The target, a TOBE domain-containing protein from Campylobacterales: MKTSARNELKGTISEIKTGQINSEVVLSIGSGIVIKSVITNESVDEMELSVGDTAYAIIKAPFVMVAKDKPTNISTRNIIETKVTEVKNGMVNSELKLAMGSQTLTAVITEDAVEDLHFNVGDTVYALIKANFIILAK

The starting design, a 93-residue minibinder: SNRELVLNMASMMANAPQNEPDETKAMMESLAEDFESLKKAAGPGSGMSVKFTKEPSSKGEKYTLELSYPNYSANVVLDGDELPVKVEKLKSQ

The predicted pose of the binder on its target:
């Protein structure tokens, strides 16, 4: 079982919203899609992040949640409309490929969950990614 | 729906990062908070429960997250900061 699969989404930092301890870094990944991450102010300084920088959002595939209905009672900062382009069923997990503009997002979800939720190629779904689960690399 | 979110949370628990205890701890904390919010929104009698505990162990600290939803439950354990976590998914039905 390959639970270490991860997404590396290339983009341009479009905004850094500085808070007291943490900053929200907004990454534009094309097609009008943004990815919001939350990292410490110390990390922003140490990495020398600035608006206009090229950066990568790194997201482990199991941390991508997938729902057919747009959720309303969750604090997830990234809720992105995508289309299922591939479903690879395994014994324990299934791997979903989700078209997100010109880039592809991979989600790894247990086979039991995929079976219960009935994900099919062609479905429009929402990818849910918590801002705290995104690693930024420059 | 709450059902969709709970199934995704259980899936994430089953696939917790094995060699990254800090990341697994953060995941467990975040899921506990989210599930508690869903439980509050659903109200009493929803059949939802969450238990997140931190306790000392011979390996340092042991974290346990247990989620229950009608006809489904999931559990993950992180024991020790430096070791791969033991991940157990429990399915009751």

The site combined a nonpolar surface, including target Pro62, Phe63, Met65, Ile74 and Phe133, with charged residues such as Lys60, Asp112 and Lys130. The binder met it mainly through its first two helices. All structures and outcomes here were computed, and none has been tested experimentally.

Each variant was built on, and compared with, the best design so far, called the template. Every swap was in the binder, and the contact partners named are the target's.

## Variant 1

Glutamate 4 went to aspartate, asparagine 15 to serine and alanine 26 to phenylalanine. Glu4 had hydrogen-bonded to the backbone of Lys68 and Asp69, and Asn15 to Asn93, while Ala26 grazed Phe133. The variant ranked far worse. It could not be placed reliably on the target, perhaps because the shorter side chains at 4 and 15 missed their partners.

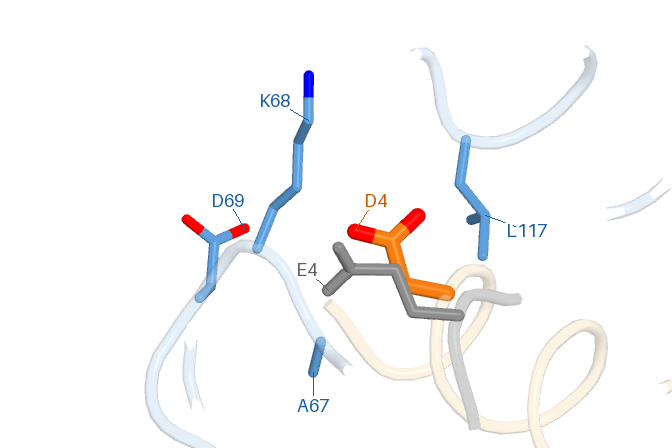
Glutamate 4 (gray, old) to aspartate (orange, new), with target Ala67, Lys68, Asp69 and Leu117 in blue. These views use one predicted model apiece and draw its polar contacts as dashes; the text goes by what most predictions agree on, which may be fewer bonds.

## Variant 2

Asparagine 15, which touched Pro62 and Asn93, changed to phenylalanine, and leucine 38, which rested on Asn73, to glutamate. The predicted effect was strongly negative. No dependable complex emerged. A ring cannot replace the amide's hydrogen bond, although either swap could have been responsible.

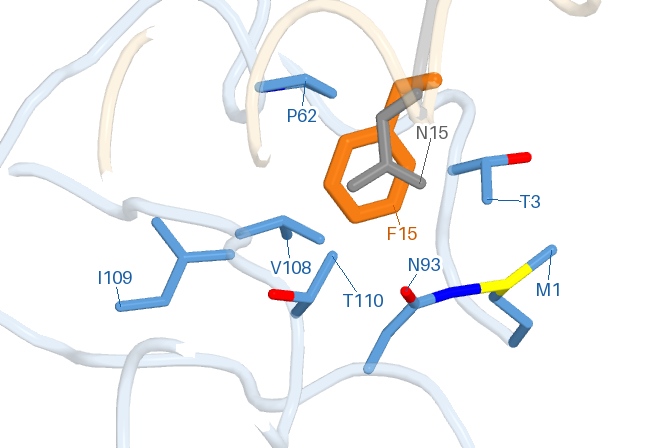
Asparagine 15 to phenylalanine, with target Pro62, Asn93 and Thr110.

## Variant 3

Glutamate 23 and leucine 38 both went to glutamine. Glu23 had lain against Phe63 and formed a salt bridge with Lys60; Leu38 had touched Asn73. The calculation disfavored the pair. Gln38 bonded to the Asn73 backbone, while Gln23 kept Phe63 but lost Lys60, suggesting that the charge pairing mattered.

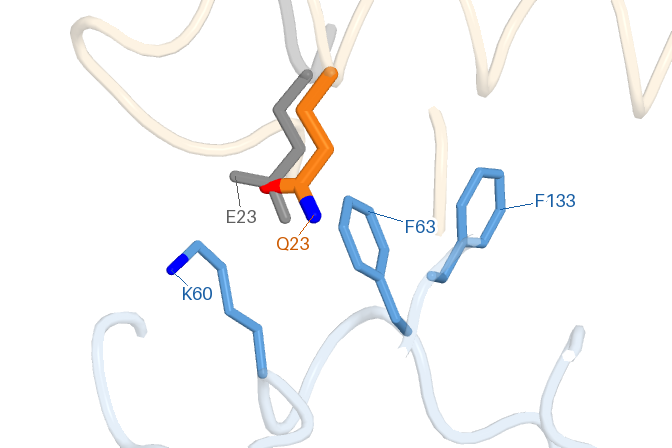
Glutamate 23 to glutamine, with target Lys60, Phe63 and Phe133.

## Variant 4

Glutamate 23, the partner of Lys60, changed to aspartate, and aspartate 34 to valine. Asp34 had touched Ile74, hydrogen-bonded to Ser75 and paired with Lys130. The modelled interface deteriorated. Asp23 held its salt bridge without the packing, and Val34 met Ile74 and Lys130 without the polar bonds. Either loss may have counted.

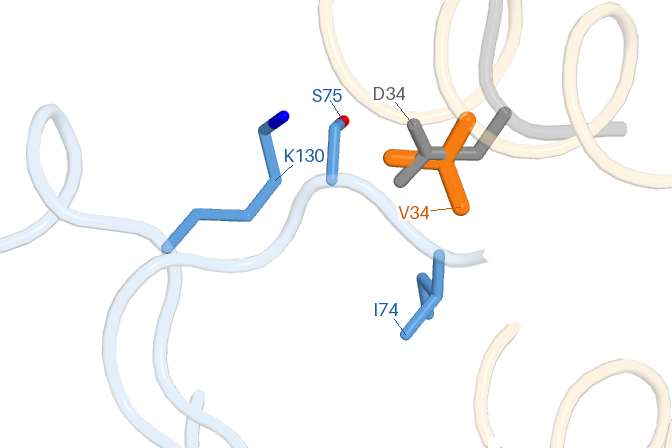
Aspartate 34 to valine, with target Ile74, Ser75 and Lys130.

## Variant 5

In the second helix, aspartate 34 went to lysine and leucine 38 to phenylalanine, at the contacts with Lys130 and Asn73. This was predicted to weaken binding greatly. The binder's position became uncertain, plausibly because a positive charge now stood where an acid had attracted Lys130.

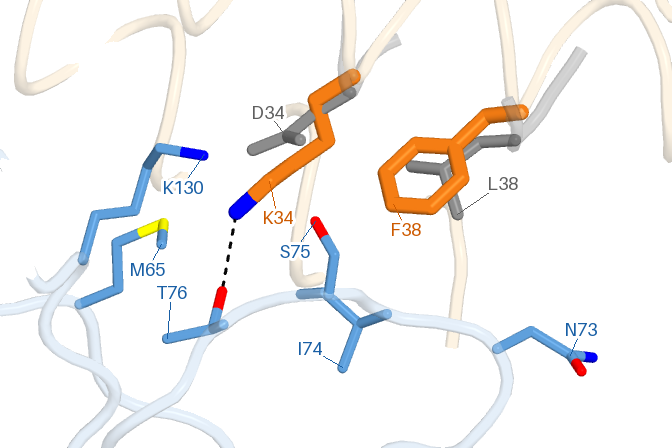
Aspartate 34 to lysine and leucine 38 to phenylalanine, with target Asn73, Ile74 and Lys130.

## Variant 6

The swaps were leucine 7 to valine, asparagine 8 to lysine and methionine 12 to valine. Leu7 had touched Leu117, Asn8 had bonded to the Val66 backbone, and Met12 had covered Phe63 and Met65. The result ranked much worse, with no trustworthy arrangement. Valine is short and suits helices poorly, and lysine brought charge near nonpolar surface, so each swap was suspect.

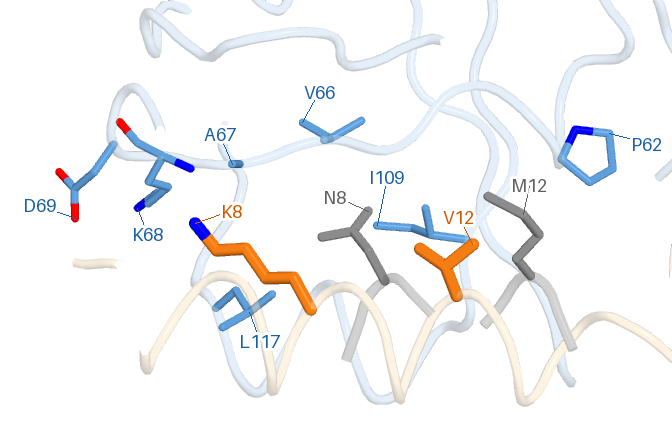
Asparagine 8 to lysine and methionine 12 to valine, with target Pro62, Val66 and Leu117.

## Variant 7

Glutamate 4 changed to methionine and asparagine 15 to glycine; they had bonded to the Lys68–Asp69 backbone and to Asn93, respectively. The calculation strongly disfavored this variant and left its placement unresolved. Neither replacement offers comparable side-chain hydrogen bonds, a likely cost.

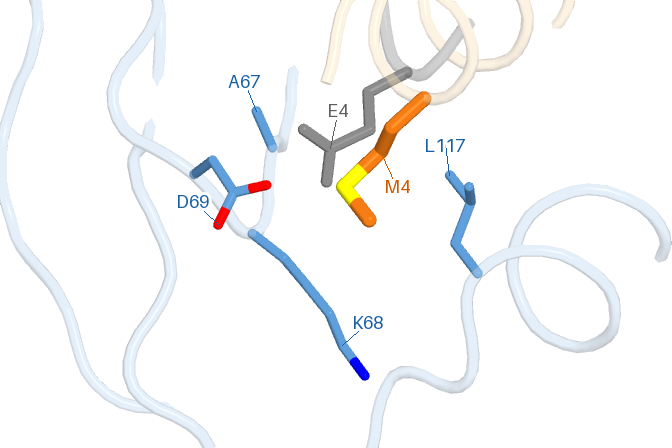
Glutamate 4 to methionine, with target Ala67, Lys68, Asp69 and Leu117.

## Variant 8

Asparagine 19, in a loop, went to phenylalanine, and asparagine 75, in a strand, to serine. Neither had made lasting contact with the target. The predicted effect was positive, and this became the template. Phe19 settled against Pro62 and Phe63, while binder Ser75 stayed out of contact. Covering those nonpolar rings probably outweighed the losses nearby, including binder Glu20's salt bridge to Lys60.

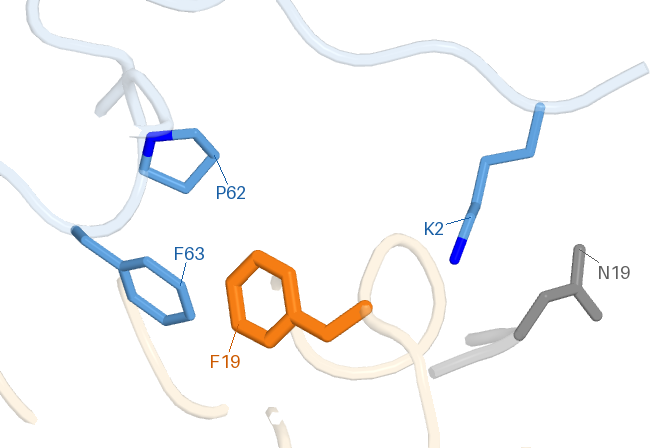
Asparagine 19 to phenylalanine, the old binder overlaid on the new pose, with target Lys2, Pro62 and Phe63.

## Variant 9

Aspartate 22, which had no regular partner, changed to serine, and serine 37, which brushed Asn73, to alanine. The ranking was essentially unchanged, and the template stayed. Ser22 and Ala37 were just as peripheral, which may explain the indifference.

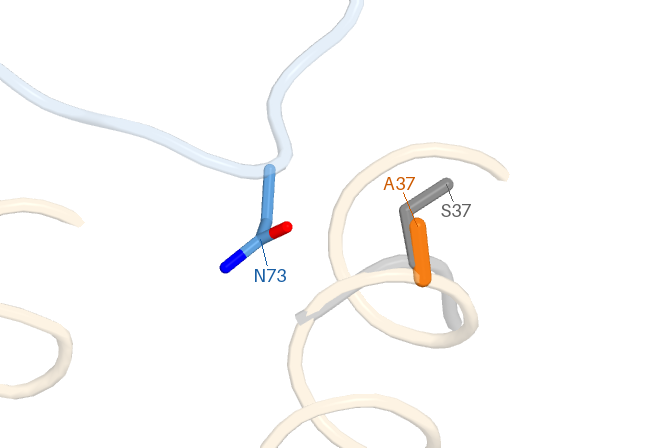
Serine 37 to alanine, with target Asn73.

## Variant 10

Glutamate 4 went to lysine and glutamine 18 to arginine. Glu4 had held the Lys68–Asp69 backbone, while Gln18 skimmed residues including Lys2 and Lys60. Predicted binding weakened sharply, leaving no credible complex. Although Glu4 sat near the like-charged Asp69, lysine could not take over as a hydrogen-bond acceptor, and Arg18 may have repelled the target's lysines.

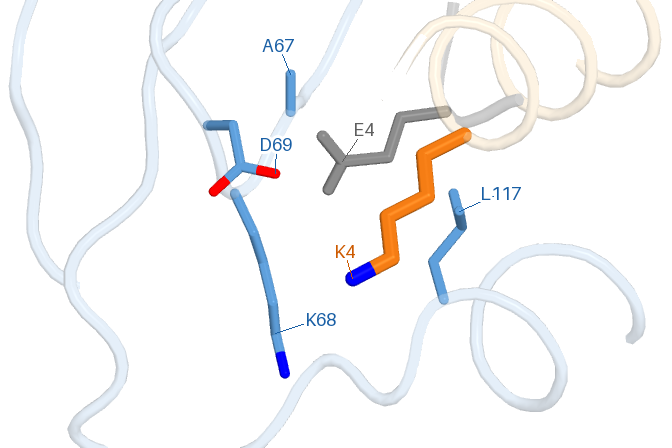
Glutamate 4 to lysine, with target Ala67, Lys68, Asp69 and Leu117.

## Variant 11

Here glutamate 4 to lysine came with methionine 12 to arginine and serine 30 to glycine. Alongside Glu4's backbone bonds, Met12 had contacted Phe63 and Met65, and Ser30 had bonded to Lys130. The predicted effect was heavily negative. With no reliable structure the cause was open, but placing arginine on a nonpolar patch probably added to any cost at position 4.

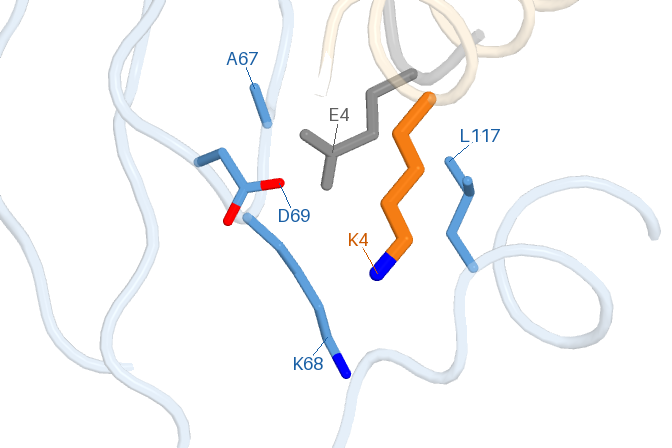
Glutamate 4 to lysine, beside target Ala67 through Asp69 and Leu117.

## Variant 12

Glutamate 4 changed to alanine and phenylalanine 19 back to asparagine, at the contacts with Lys68–Asp69 and Pro62–Phe63. This ranked worse. Ala4 only grazed Ala67 and Leu117, and Asn19 found no stable partner. A new salt bridge from binder Arg3 to Asp116 apparently could not compensate.

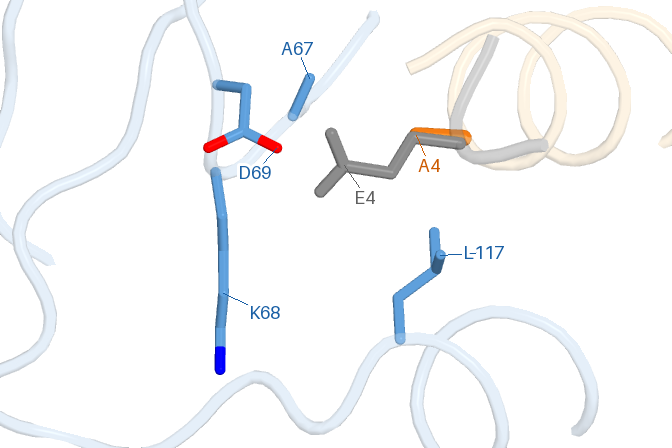
Glutamate 4 to alanine, with target Ala67, Lys68, Asp69 and Leu117.

## Variant 13

Asparagine 15, bonded to Asn93, went to aspartate, and aspartate 34, bonded to Ser75 and Lys130, to proline. The calculation heavily disfavored the combination and gave no convincing placement. Proline probably disturbed the helix as well as removing the acid, though the swap at 15 could have contributed.

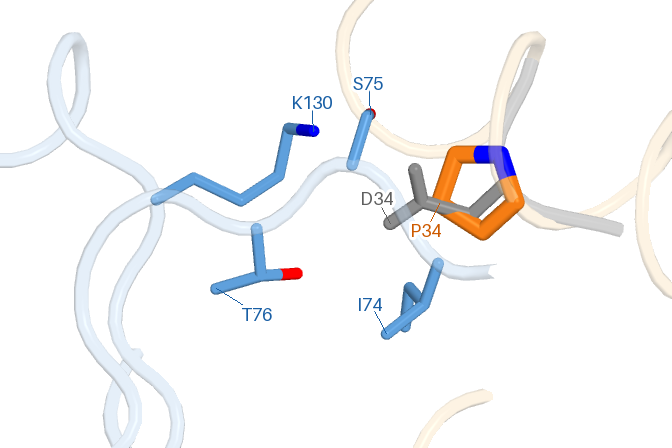
Aspartate 34 to proline, with target Ile74, Ser75, Thr76 and Lys130.

## Variant 14

The swaps were alanine 10 to phenylalanine, valine 76 to asparagine and proline 84 to alanine, all at positions without sustained target contact. The variant ranked better and became the template. The new residues also stayed off the target, but hydrogen bonds appeared from binder Gln18, Ser37 and Tyr72 to target Ser4, Asn73 and Asp116, respectively. The effect may have been indirect; the contacts did not reveal which swap helped.

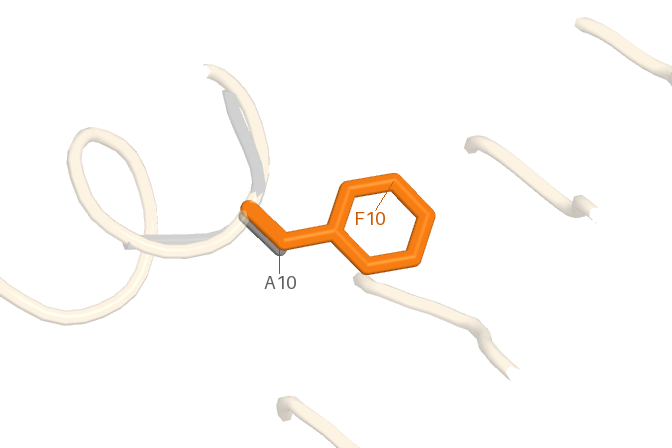
Alanine 10 to phenylalanine, with no target residue near enough to draw.

## Variant 15

Serine 11 changed to tyrosine and glutamine 18 to glutamate. They had hydrogen-bonded to the Thr110 backbone and to Ser4, respectively. The modelled interface deteriorated badly. Tyr11 reached Thr110, Asp112, Ala113 and Asp116 but lost the backbone bond, and Glu18 merely brushed Lys2. The added bulk seemed a poor trade for the original polar contacts.

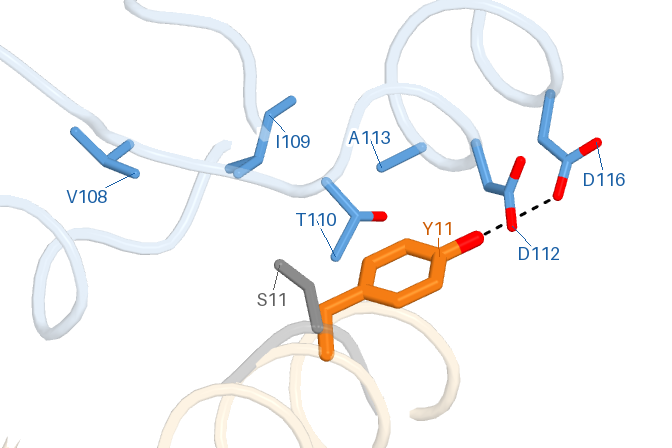
Serine 11 to tyrosine, with target Thr110, Asp112, Ala113 and Asp116.

## Variant 16

Asparagine 15, against Pro62 and Asn93, went to glutamine, and aspartate 34, against Ile74, Ser75 and Lys130, to leucine. The predicted effect was about neutral, so the template was kept. Gln15 bonded to the Val108 backbone, and Leu34 lay against Ile74, Thr76 and Lys130. These contacts may have offset the lost bonds, making the salt bridge dispensable in this pairing.

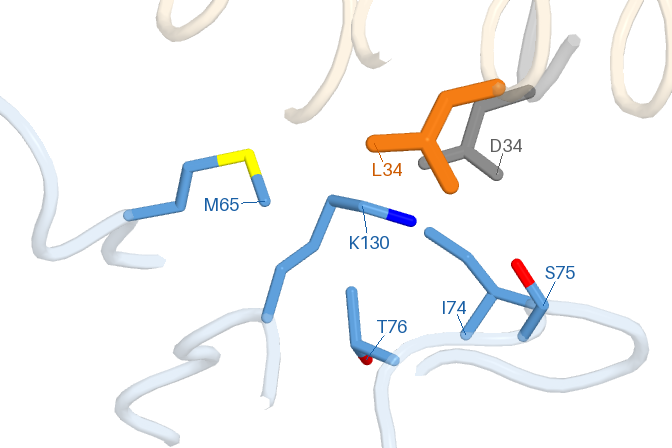
Aspartate 34 to leucine, with target Ile74, Ser75, Thr76 and Lys130.

## Variant 17

Phenylalanine 19, on Pro62 and Phe63, changed to methionine, and tyrosine 72, bonded to Asp116, to lysine. Together they were predicted to weaken binding. Met19 retained only Phe63, and Lys72 scarcely reached Asp116 despite its opposite charge. The rigid rings probably fitted better than flexible chains.

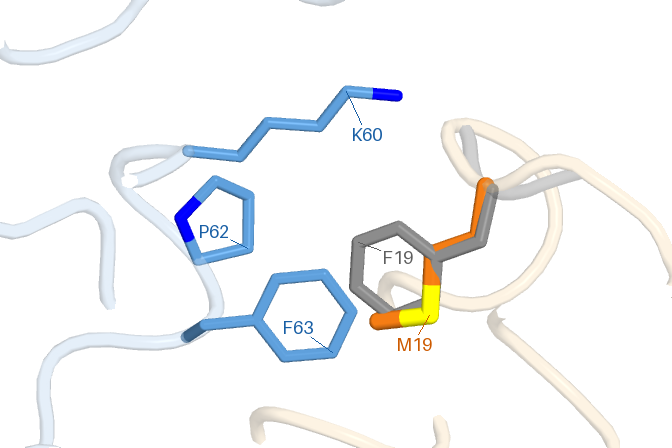
Phenylalanine 19 to methionine, with target Lys60, Pro62 and Phe63.

## Variant 18

Leucine 5 went to tyrosine and serine 37 to threonine. Leu5 had touched Pro71 and Ile74, and Ser37 had bonded to the Asn73 backbone. The calculation favored this variant, which became the template.

Tyr5 kept leucine's partners, added Met65 and Leu128, and hydrogen-bonded to Thr76 and Lys130. Thr37 rested on Asn73, and binder Ser1 and Asn2 gained bonds to the target's backbone. Tyrosine's ring and hydroxyl plausibly suited a nonpolar patch with polar neighbors, though that swap was never tried alone.

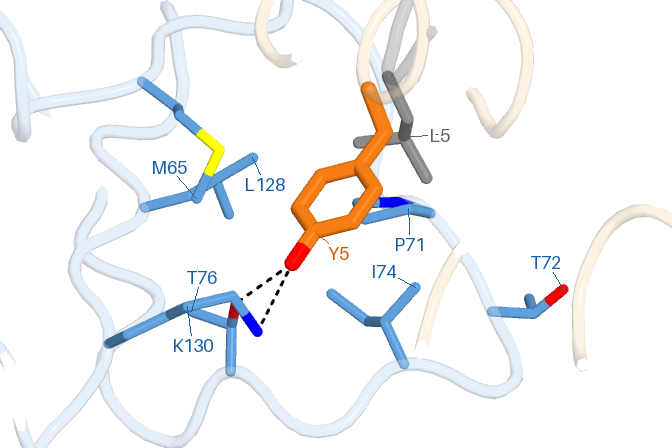
Leucine 5 to tyrosine, with target Met65, Pro71, Ile74, Thr76, Leu128 and Lys130.

## Variant 19

Glutamate 23, on Lys60 and Phe63, changed to proline, and aspartate 34, on Ile74, Ser75 and Lys130, to glutamate. The design ranked far worse. Glu34 preserved the polar bonds, but Pro23 lost touch with the target, and binder Tyr5 and Ser30 lost their bonds to Lys130. Proline may have strained the helix, or the longer acid may have displaced Lys130.

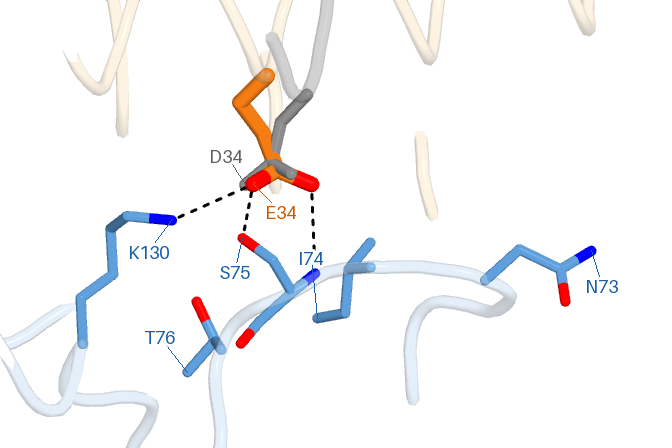
Aspartate 34 to glutamate, with target Ile74, Ser75 and Lys130.

## The resulting design

Variant 18 was the best overall and ranked far better than the start, with a confidently predicted interface. It carried Phe19 and Ser75 from variant 8, Phe10, Asn76 and Ala84 from variant 14, and its own Tyr5 and Thr37.

Its sequence: SNREYVLNMFSMMANAPQFEPDETKAMMESLAEDFETLKKAAGPGSGMSVKFTKEPSSKGEKYTLELSYPNYSASNVLDGDELAVKVEKLKSQ

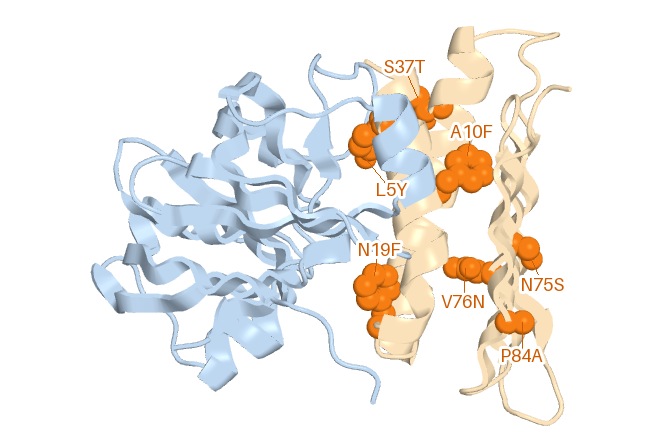
The final complex, with the target pale blue, the binder pale orange and side chains changed from the start as orange spheres.

For this target, the predictions favored nonpolar packing combined with well-placed hydrogen bonds. On the binder, that meant tyrosine at 5, phenylalanine at 19 over Pro62 and Phe63, and methionine at 12 over Phe63 and Met65. It also meant polar side chains at 4, 8 and 11 to meet the target's backbone, and a neutral amide at 15. In the second helix, they favored glutamate at 23 facing Lys60 and aspartate at 34 facing Lys130, with leucine at 34 tolerated alongside Gln15.

The predictions disfavored every variant that replaced binder Glu4, put proline in the second helix, enlarged Ser11, or brought positive charge to positions 8, 12, 18 or 34. Because swaps always came in groups, these preferences remained inferences about individual positions.